# Side-chain preferences of a minibinder against sporulation protein F

The target is stage 0 sporulation protein F, a two-component response regulator from Bacillaceae: MAKEVLIVDDQPGIRLLLEEVVKGEGYAVACAETGREALDYIEANDPSLLVVDYNLPVMNGGELLHHLNETGYDKPAILMTGLSVESLGEEKNFHFVKKVVSKPFNIMDIRELITKIMQ

The starting design is a minibinder of 71 residues: MSEFKRKVEGLMEDVPNFSKAARQILEEAREKAGTFEEARKYLEEQYEKSGENLQYFIRAMIRLLDQAEAQ

A model of the two together, with the target as the first chain:
Amino acid sequence: MAKEVLIVDDQPGIRLLLEEVVKGEGYAVACAETGREALDYIEANDPSLLVVDYNLPVMNGGELLHHLNETGYDKPAILMTGLSVESLGEEKNFHFVKKVVSKPFNIMDIRELITKIMQ
Amino acid sequence: MSEFKRKVEGLMEDVPNFSKAARQILEEAREKAGTFEEARKYLEEQYEKSGENLQYFIRAMIRLLDQAEAQ
């Protein structure tokens, strides 16, 4: 079974762009638009990597990551933000958050990052 | 304004944060095409002329276009 990446972003263009990158590397991909949807998916499935936007509706990326931290989640996550890294909370320091990526991002850089983490 | 052009105009707001080049390509597709099929064909032609980085954006834009058409 191919390893799966869960992409959590409410911007449709960003989701589809990341999906193309993930599929291009041979991984399975799932998408969620809110932290709630992502949490439900994680509890029902078990993705190998999360790519999480900090600014999400309903349950934001910070709230999602806090919940995962409290439950002992240990699969890797990439945290994406359009804000300064300094405006992020403690979430950027959780052990499973492997990298914080600023938007806009370089496609080839994020492809390389995903590949490194998934090895 | 046609339903096609109205739907593609809505997609332009998603593209400005991607790439200036990608946004320009979608804008040209909107202006030159009268149908989703014509726009898709234009994007496919631009895909074949583009480098790998821009190709990711164009594939995503084709999917956005297809989603808008299905709506």

The site is largely helical. Target residues P12, G13, L16, L17, V21, I107 and M108 form a mostly nonpolar surface, bordered by the charged E19, E20, K23 and R111. The binder meets it chiefly through helix 4, with further contacts from D14 in helix 1 and F18 in a loop.

All structures and binding outcomes described here are computed predictions, not experimental measurements. Each variant makes one edit to the working design, meaning the best design so far, and is compared with it.

## 1. Variant E52W

Binder residue E52, in helix 4, rests against target M108 and forms a salt bridge with target R111. Per the model, E52W probably does not alter affinity for the target, and the edit is not kept. The tryptophan finds no lasting partner, but binder N17 now reaches target I14, and binder Y56 gains contacts with target E25 and R111. These may offset the lost salt bridge, or the bridge may contribute little.

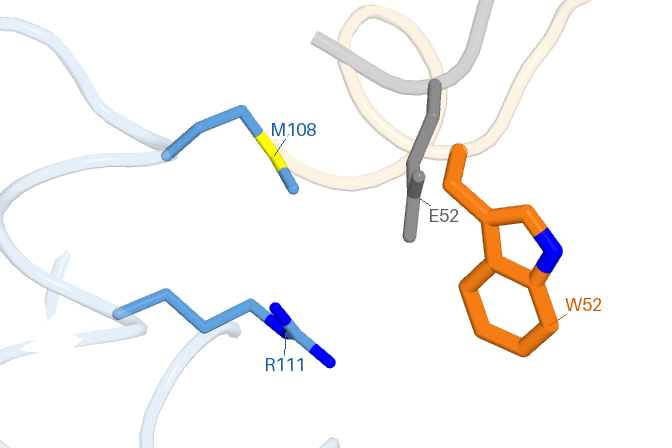
E52W beside target M108 and R111, with the old side chain in gray, the new one in orange and target residues in blue. Dashes in these pictures mark polar contacts in a single prediction; the text goes by what most predictions agree on, which may be fewer bonds.

## 2. Variant Y56W

A turn along helix 4, Y56 lies against target E20, V21, I107 and M108. With Y56W, the binder is predicted to bind the target far less avidly. The model cannot place the variant reliably, so the reason is an inference: the tyrosine probably fits a space that the broader indole ring cannot occupy.

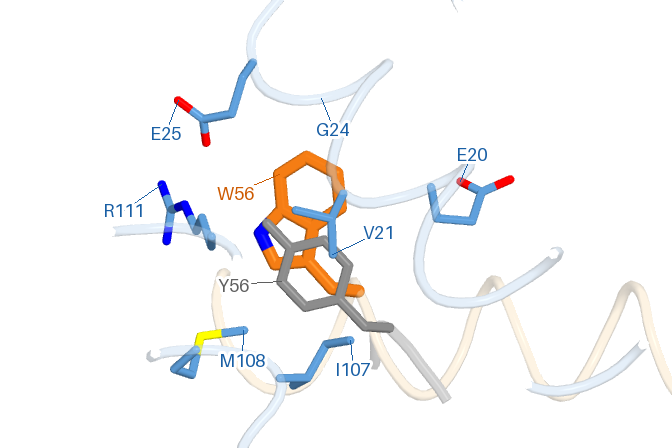
Y56W among target E20, V21, E25, I107, M108 and R111.

## 3. Variant L64W

Toward the end of helix 4, L64 covers target P12, G13 and L16. After L64W, the computed affinity for the target is lower. No dependable bound arrangement emerges. Because glycine has no side chain, G13 permits a close approach, and a bulky tryptophan may hold the two helices apart.

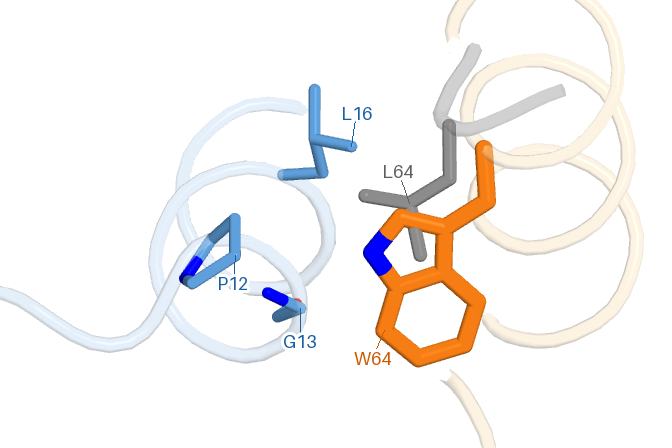
L64W with target P12, G13 and L16.

## 4. Variant L64V

This edit shortens the same leucine, which touches target P12, G13 and L16, while keeping it nonpolar. For binding to the target, L64V is predicted to be detrimental. Its contacts are uncertain, but valine has less reach and is less suited to a helix. Together with L64W, this suggests that hydrophobicity is insufficient without a matching shape.

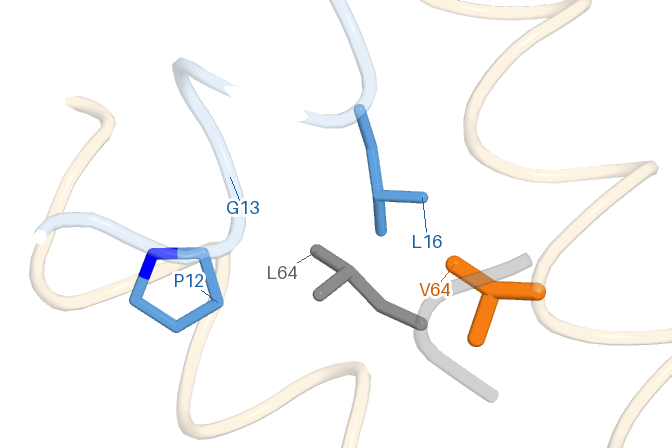
L64V opposite target P12, G13 and L16.

## 5. Variant A60F

The methyl group of A60, in helix 4, sits against target L16 and L17. Applied to the working design, A60F strongly disfavors binding in the model, which settles on no trustworthy complex. Although phenylalanine is chemically compatible with leucines, the helices probably pack too closely here to admit a ring.

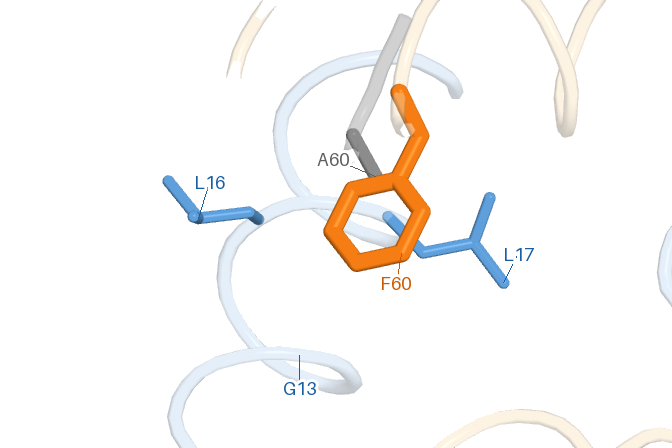
A60F with target G13, L16 and L17.

## 6. Variant R59Y

R59, also in helix 4, lies along target E20 and forms a salt bridge with it. In the R59Y variant, predicted recognition of the target is poorer than in the working design. The tyrosine cannot be located with confidence. Loss of the charge pair is a likely cause, since a neutral ring cannot complement the glutamate as arginine does.

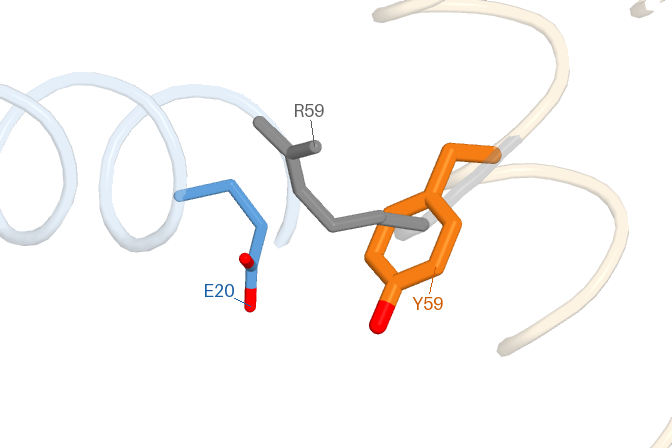
R59Y next to target E20.

## 7. Variant A60W

Here tryptophan replaces the binder alanine that faces target L16 and L17. Per the model, A60W probably lowers affinity for the target by a wide margin, and the binding geometry is unresolved. The agreement with A60F supports the inference that this position has little room to spare.

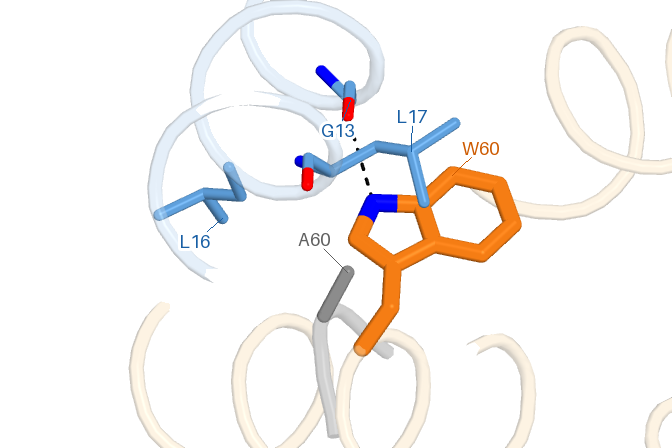
A60W facing target G13, L16 and L17.

## 8. Variant L64N

Asparagine is a polar replacement, of roughly similar shape, for the binder leucine over target P12, G13 and L16. With L64N, the model suggests, the binder may well bind the target far less avidly. No reliable structure results, but an amide on this nonpolar patch would probably shed water without gaining enough hydrogen bonds in return. Polarity appears more costly here than either change of size.

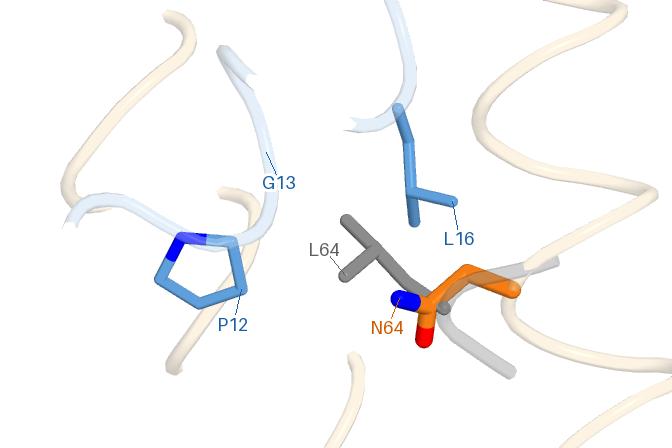
L64N beside target P12, G13 and L16.

## 9. Variant F57W

F57, in helix 4, contacts target L17 and I107. After F57W, the predicted affinity for the target is about the same, and the edit is not adopted. Tryptophan touches the same residues as phenylalanine. Unlike binder positions 56 and 60, this one appears to have room for extra bulk, though nothing is gained by filling it.

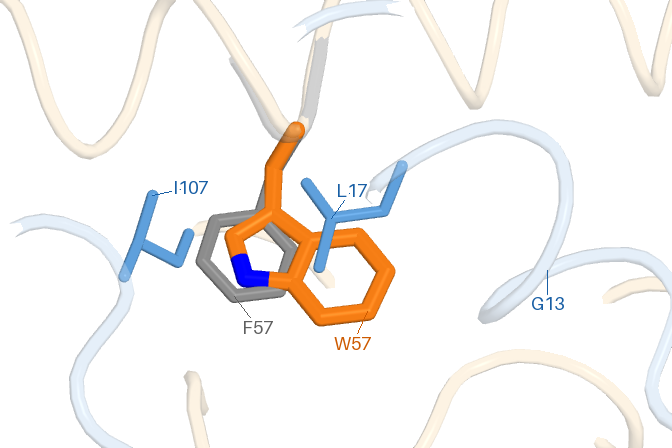
F57W with target G13, L17 and I107.

## 10. Variant E52F

Phenylalanine removes the charge of binder E52, which touches target M108 and pairs with target R111. For binding to the target, E52F is computed to be roughly neutral, so the glutamate stays. The ring lies against both M108 and R111, while binder N17 gains contact with target I14 and P104. As with E52W, the salt bridge seems replaceable.

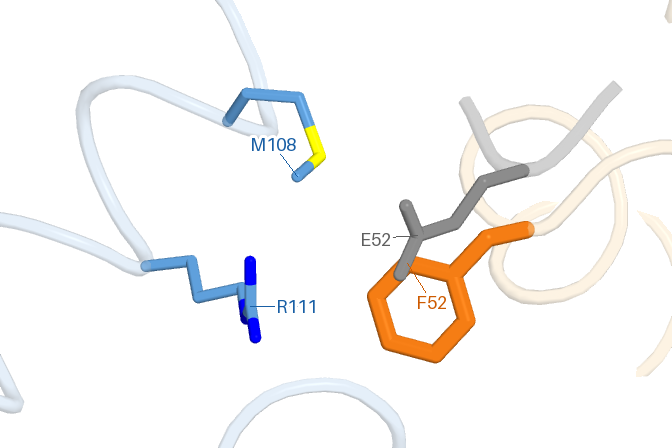
E52F alongside target M108 and R111.

## 11. Variant R63P

R63, in helix 4, leans on target L16 and forms salt bridges with target E19 and E20, although it also lies near the positive target K23. Applied to the working design, R63P is expected to disfavor binding. The model gives no clear placement. Proline cannot form the salt bridges and tends to distort helices, and either effect could outweigh relief from the repulsion.

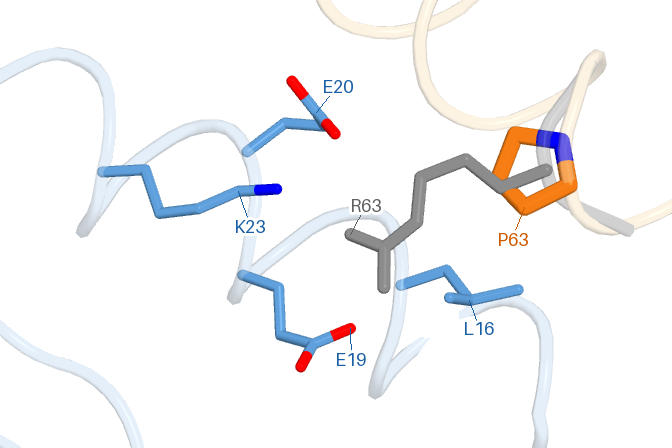
R63P with target L16, E19, E20 and K23.

## 12. Variant F57E

This edit puts a negative charge where binder F57 meets the nonpolar target residues L17 and I107. In the F57E variant, modelled recognition of the target is improved over the working design, and the edit is carried forward.

The glutamate retains contact with I107, presumably through its methylene groups, but loses L17. Elsewhere, binder N17 gains target I14. These contacts do not readily explain the improvement, since the same N17 contact appears in both neutral variants at position 52.

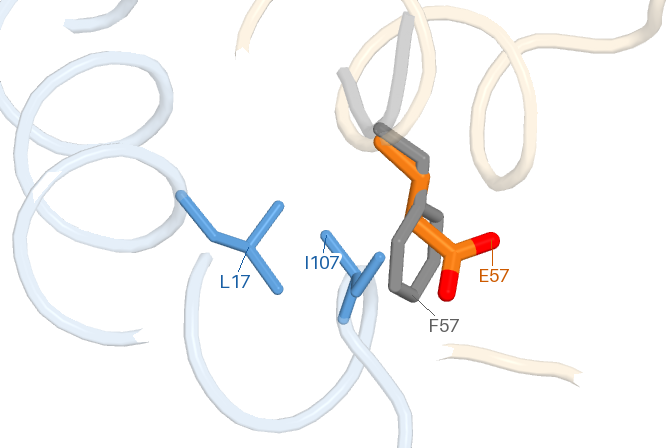
F57E beside target L17 and I107.

## 13. Variant N17G

In the working design, binder loop residue N17 hydrogen-bonds to target Q11 and rests on target I14. Per the model, N17G probably lowers affinity for the target. Glycine only grazes target I14, P104 and F105. The likely cost is the loss of side-chain contacts, perhaps compounded by a more flexible loop.

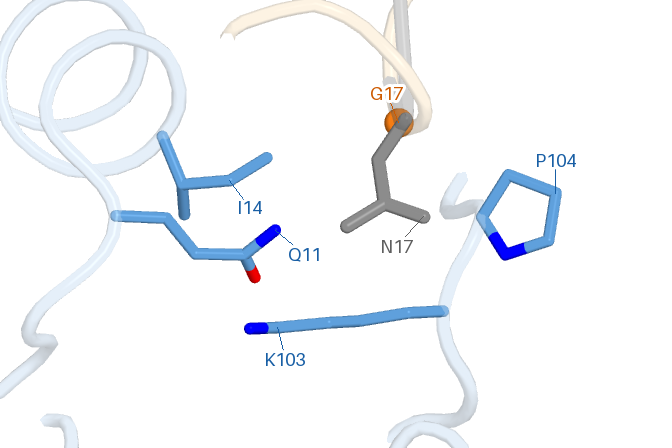
N17G with target Q11, I14, K103 and P104.

## 14. Variant F18L

The next residue in the binder loop, F18, now lies over target G13 and L17. With F18L, the binder is expected to bind the target much less avidly, and no well-defined complex is obtained. A flat aromatic ring can lie closely on the backbone exposed at a glycine, a fit that branched leucine may be unable to reproduce.

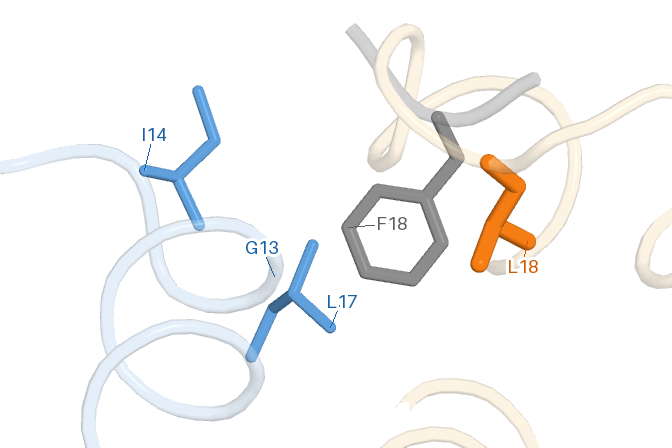
F18L near target G13, I14 and L17.

## 15. Variant N53A

N53, a polar residue in helix 4, touches target M108. After N53A, the predicted affinity for the target is far higher, and the edit joins F57E in the working design.

Alanine keeps the contact with M108. Binder Y56 leaves that methionine to pack against and hydrogen-bond with target R111, while binder N17 gains a hydrogen bond to the backbone of target F105. A small, nonpolar residue that favors helices plausibly seats the binder better, with effects that extend across the interface.

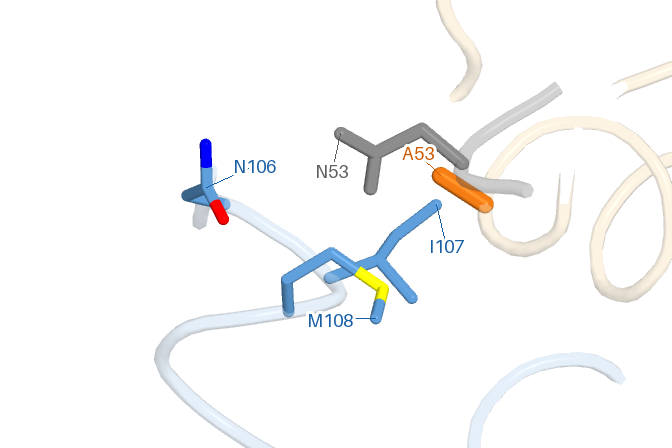
N53A with target N106, I107 and M108.

## 16. Variant N17Y

Binder N17 now contacts target I14, P104 and F105 and hydrogen-bonds to the F105 backbone. For binding to the target, N17Y is predicted to be beneficial, and it enters the working design.

Tyrosine gives up the hydrogen bond but spreads across target Q11, I14, K103 and P104. Binder A53 also gains target I107 and binder E57 gains target L17, while binder Y56 loses its packing against target R111. The broader coverage of the target loops probably more than repays these losses.

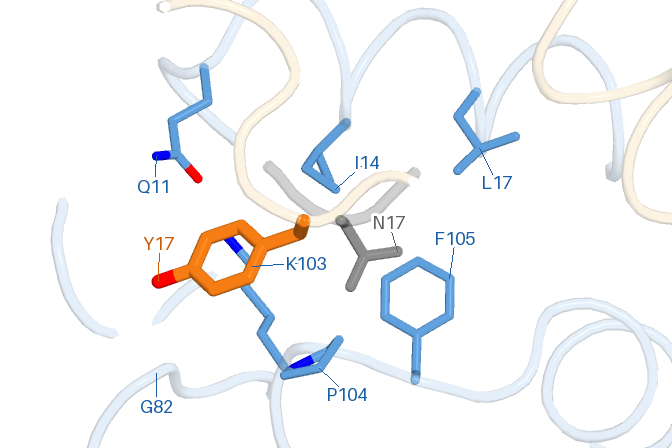
N17Y among target Q11, I14, G82, K103, P104 and F105.

## 17. Variant M12F

Binder M12, in helix 1, makes no persistent contact with the target. Applied to the working design, M12F is essentially binding-neutral in the model and is not retained. Phenylalanine likewise fails to engage the target, which probably explains the indifference. Binder Y56 regains its packing against target R111 without evident benefit.

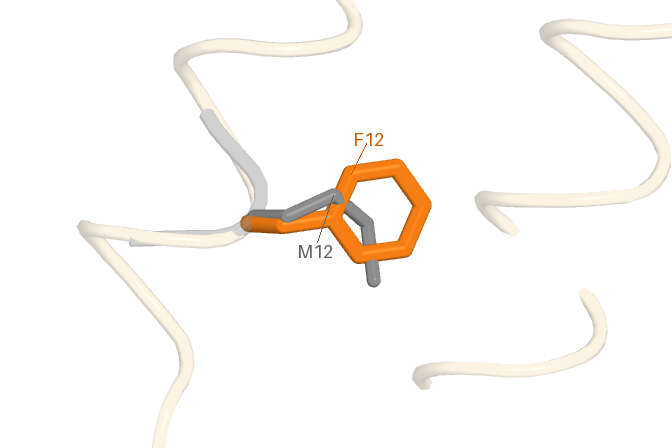
M12F, with no target residue near enough to be drawn.

## 18. Variant Y17A

This edit removes the ring of binder Y17, which spans target Q11, I14, K103 and P104. In the Y17A variant, computed recognition of the target is poorer than in the working design. Alanine reaches only I14, and binder A53 loses target I107. Along with N17G, the result suggests that this position needs enough side chain to reach the target loops.

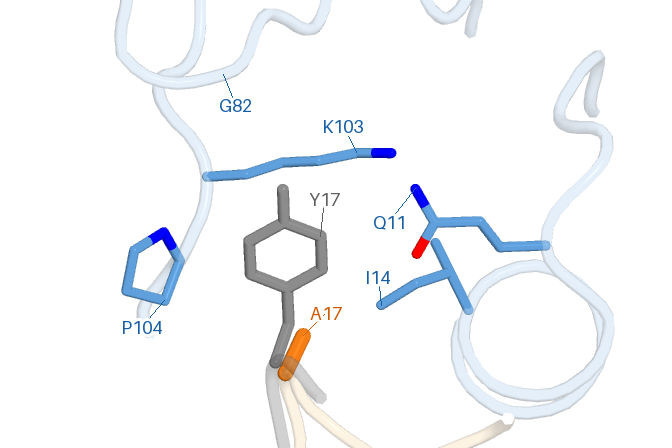
Y17A with target Q11, I14, G82, K103 and P104.

## 19. Variant L64H

Histidine brings a polar ring to the place where binder L64 covers target P12, G13 and L16. Per the model, L64H probably lowers affinity for the target sharply. It still touches P12 and L16 but loses G13, and binder A53 parts from target I107. As with asparagine, a polar group seems poorly suited to this patch, and the misfit may shift helix 4 as a whole.

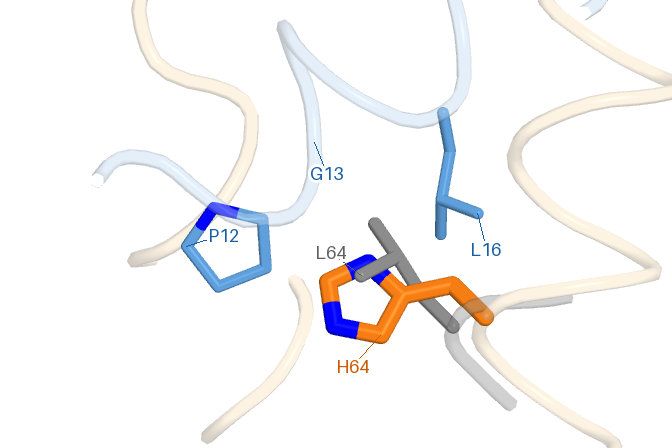
L64H opposite target P12, G13 and L16.

## The final design and what the target favors

The best design overall is variant 16, which combines F57E, N53A and N17Y. Its interface is modelled with confidence, and it is predicted to bind far better than the starting design.

Its sequence is: MSEFKRKVEGLMEDVPYFSKAARQILEEAREKAGTFEEARKYLEEQYEKSGEALQYEIRAMIRLLDQAEAQ

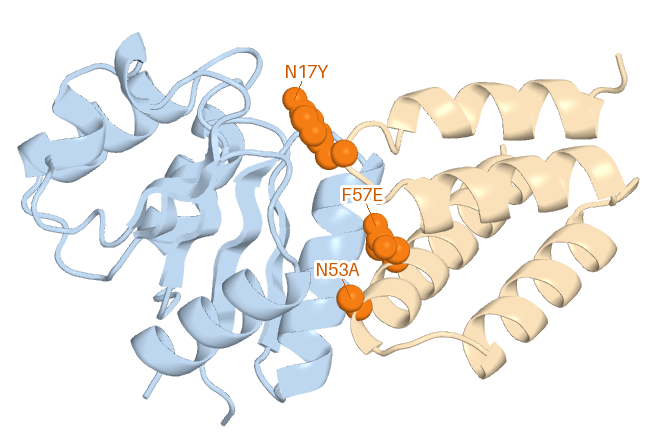
The final complex, with the target in pale blue, the binder in pale orange and the side chains that differ from the start as orange spheres.

The predictions favor a binder helix that fits closely against the nonpolar surface of the target. Alanine suits binder position 53, opposite target I107 and M108, and position 60, opposite target L16 and L17. Tyrosine is preferred to tryptophan at 56, and leucine to every alternative tried at 64. Arginines at 59 and 63 complement the acidic border formed by target E19 and E20. In the binder loop, aromatic side chains are favored, with tyrosine at 17 reaching target Q11, I14, K103 and P104, and phenylalanine at 18 covering target G13 and L17.

Other binder positions allow more freedom. Position 52 accepts aromatic rings in place of its salt bridge, position 12 accepts phenylalanine, and position 57 tolerates either ring tried while favoring glutamate, for reasons the contacts leave unclear.

The largest predicted losses come from bulky rings at 60, tryptophan at 56, polar residues at 64 and leucine at 18. The predictions also argue against valine or tryptophan at 64, glycine or alanine at 17, tyrosine at 59 and proline at 63. Overall, they favor a close fit along helix 4, with added bulk reserved for the loop at position 17.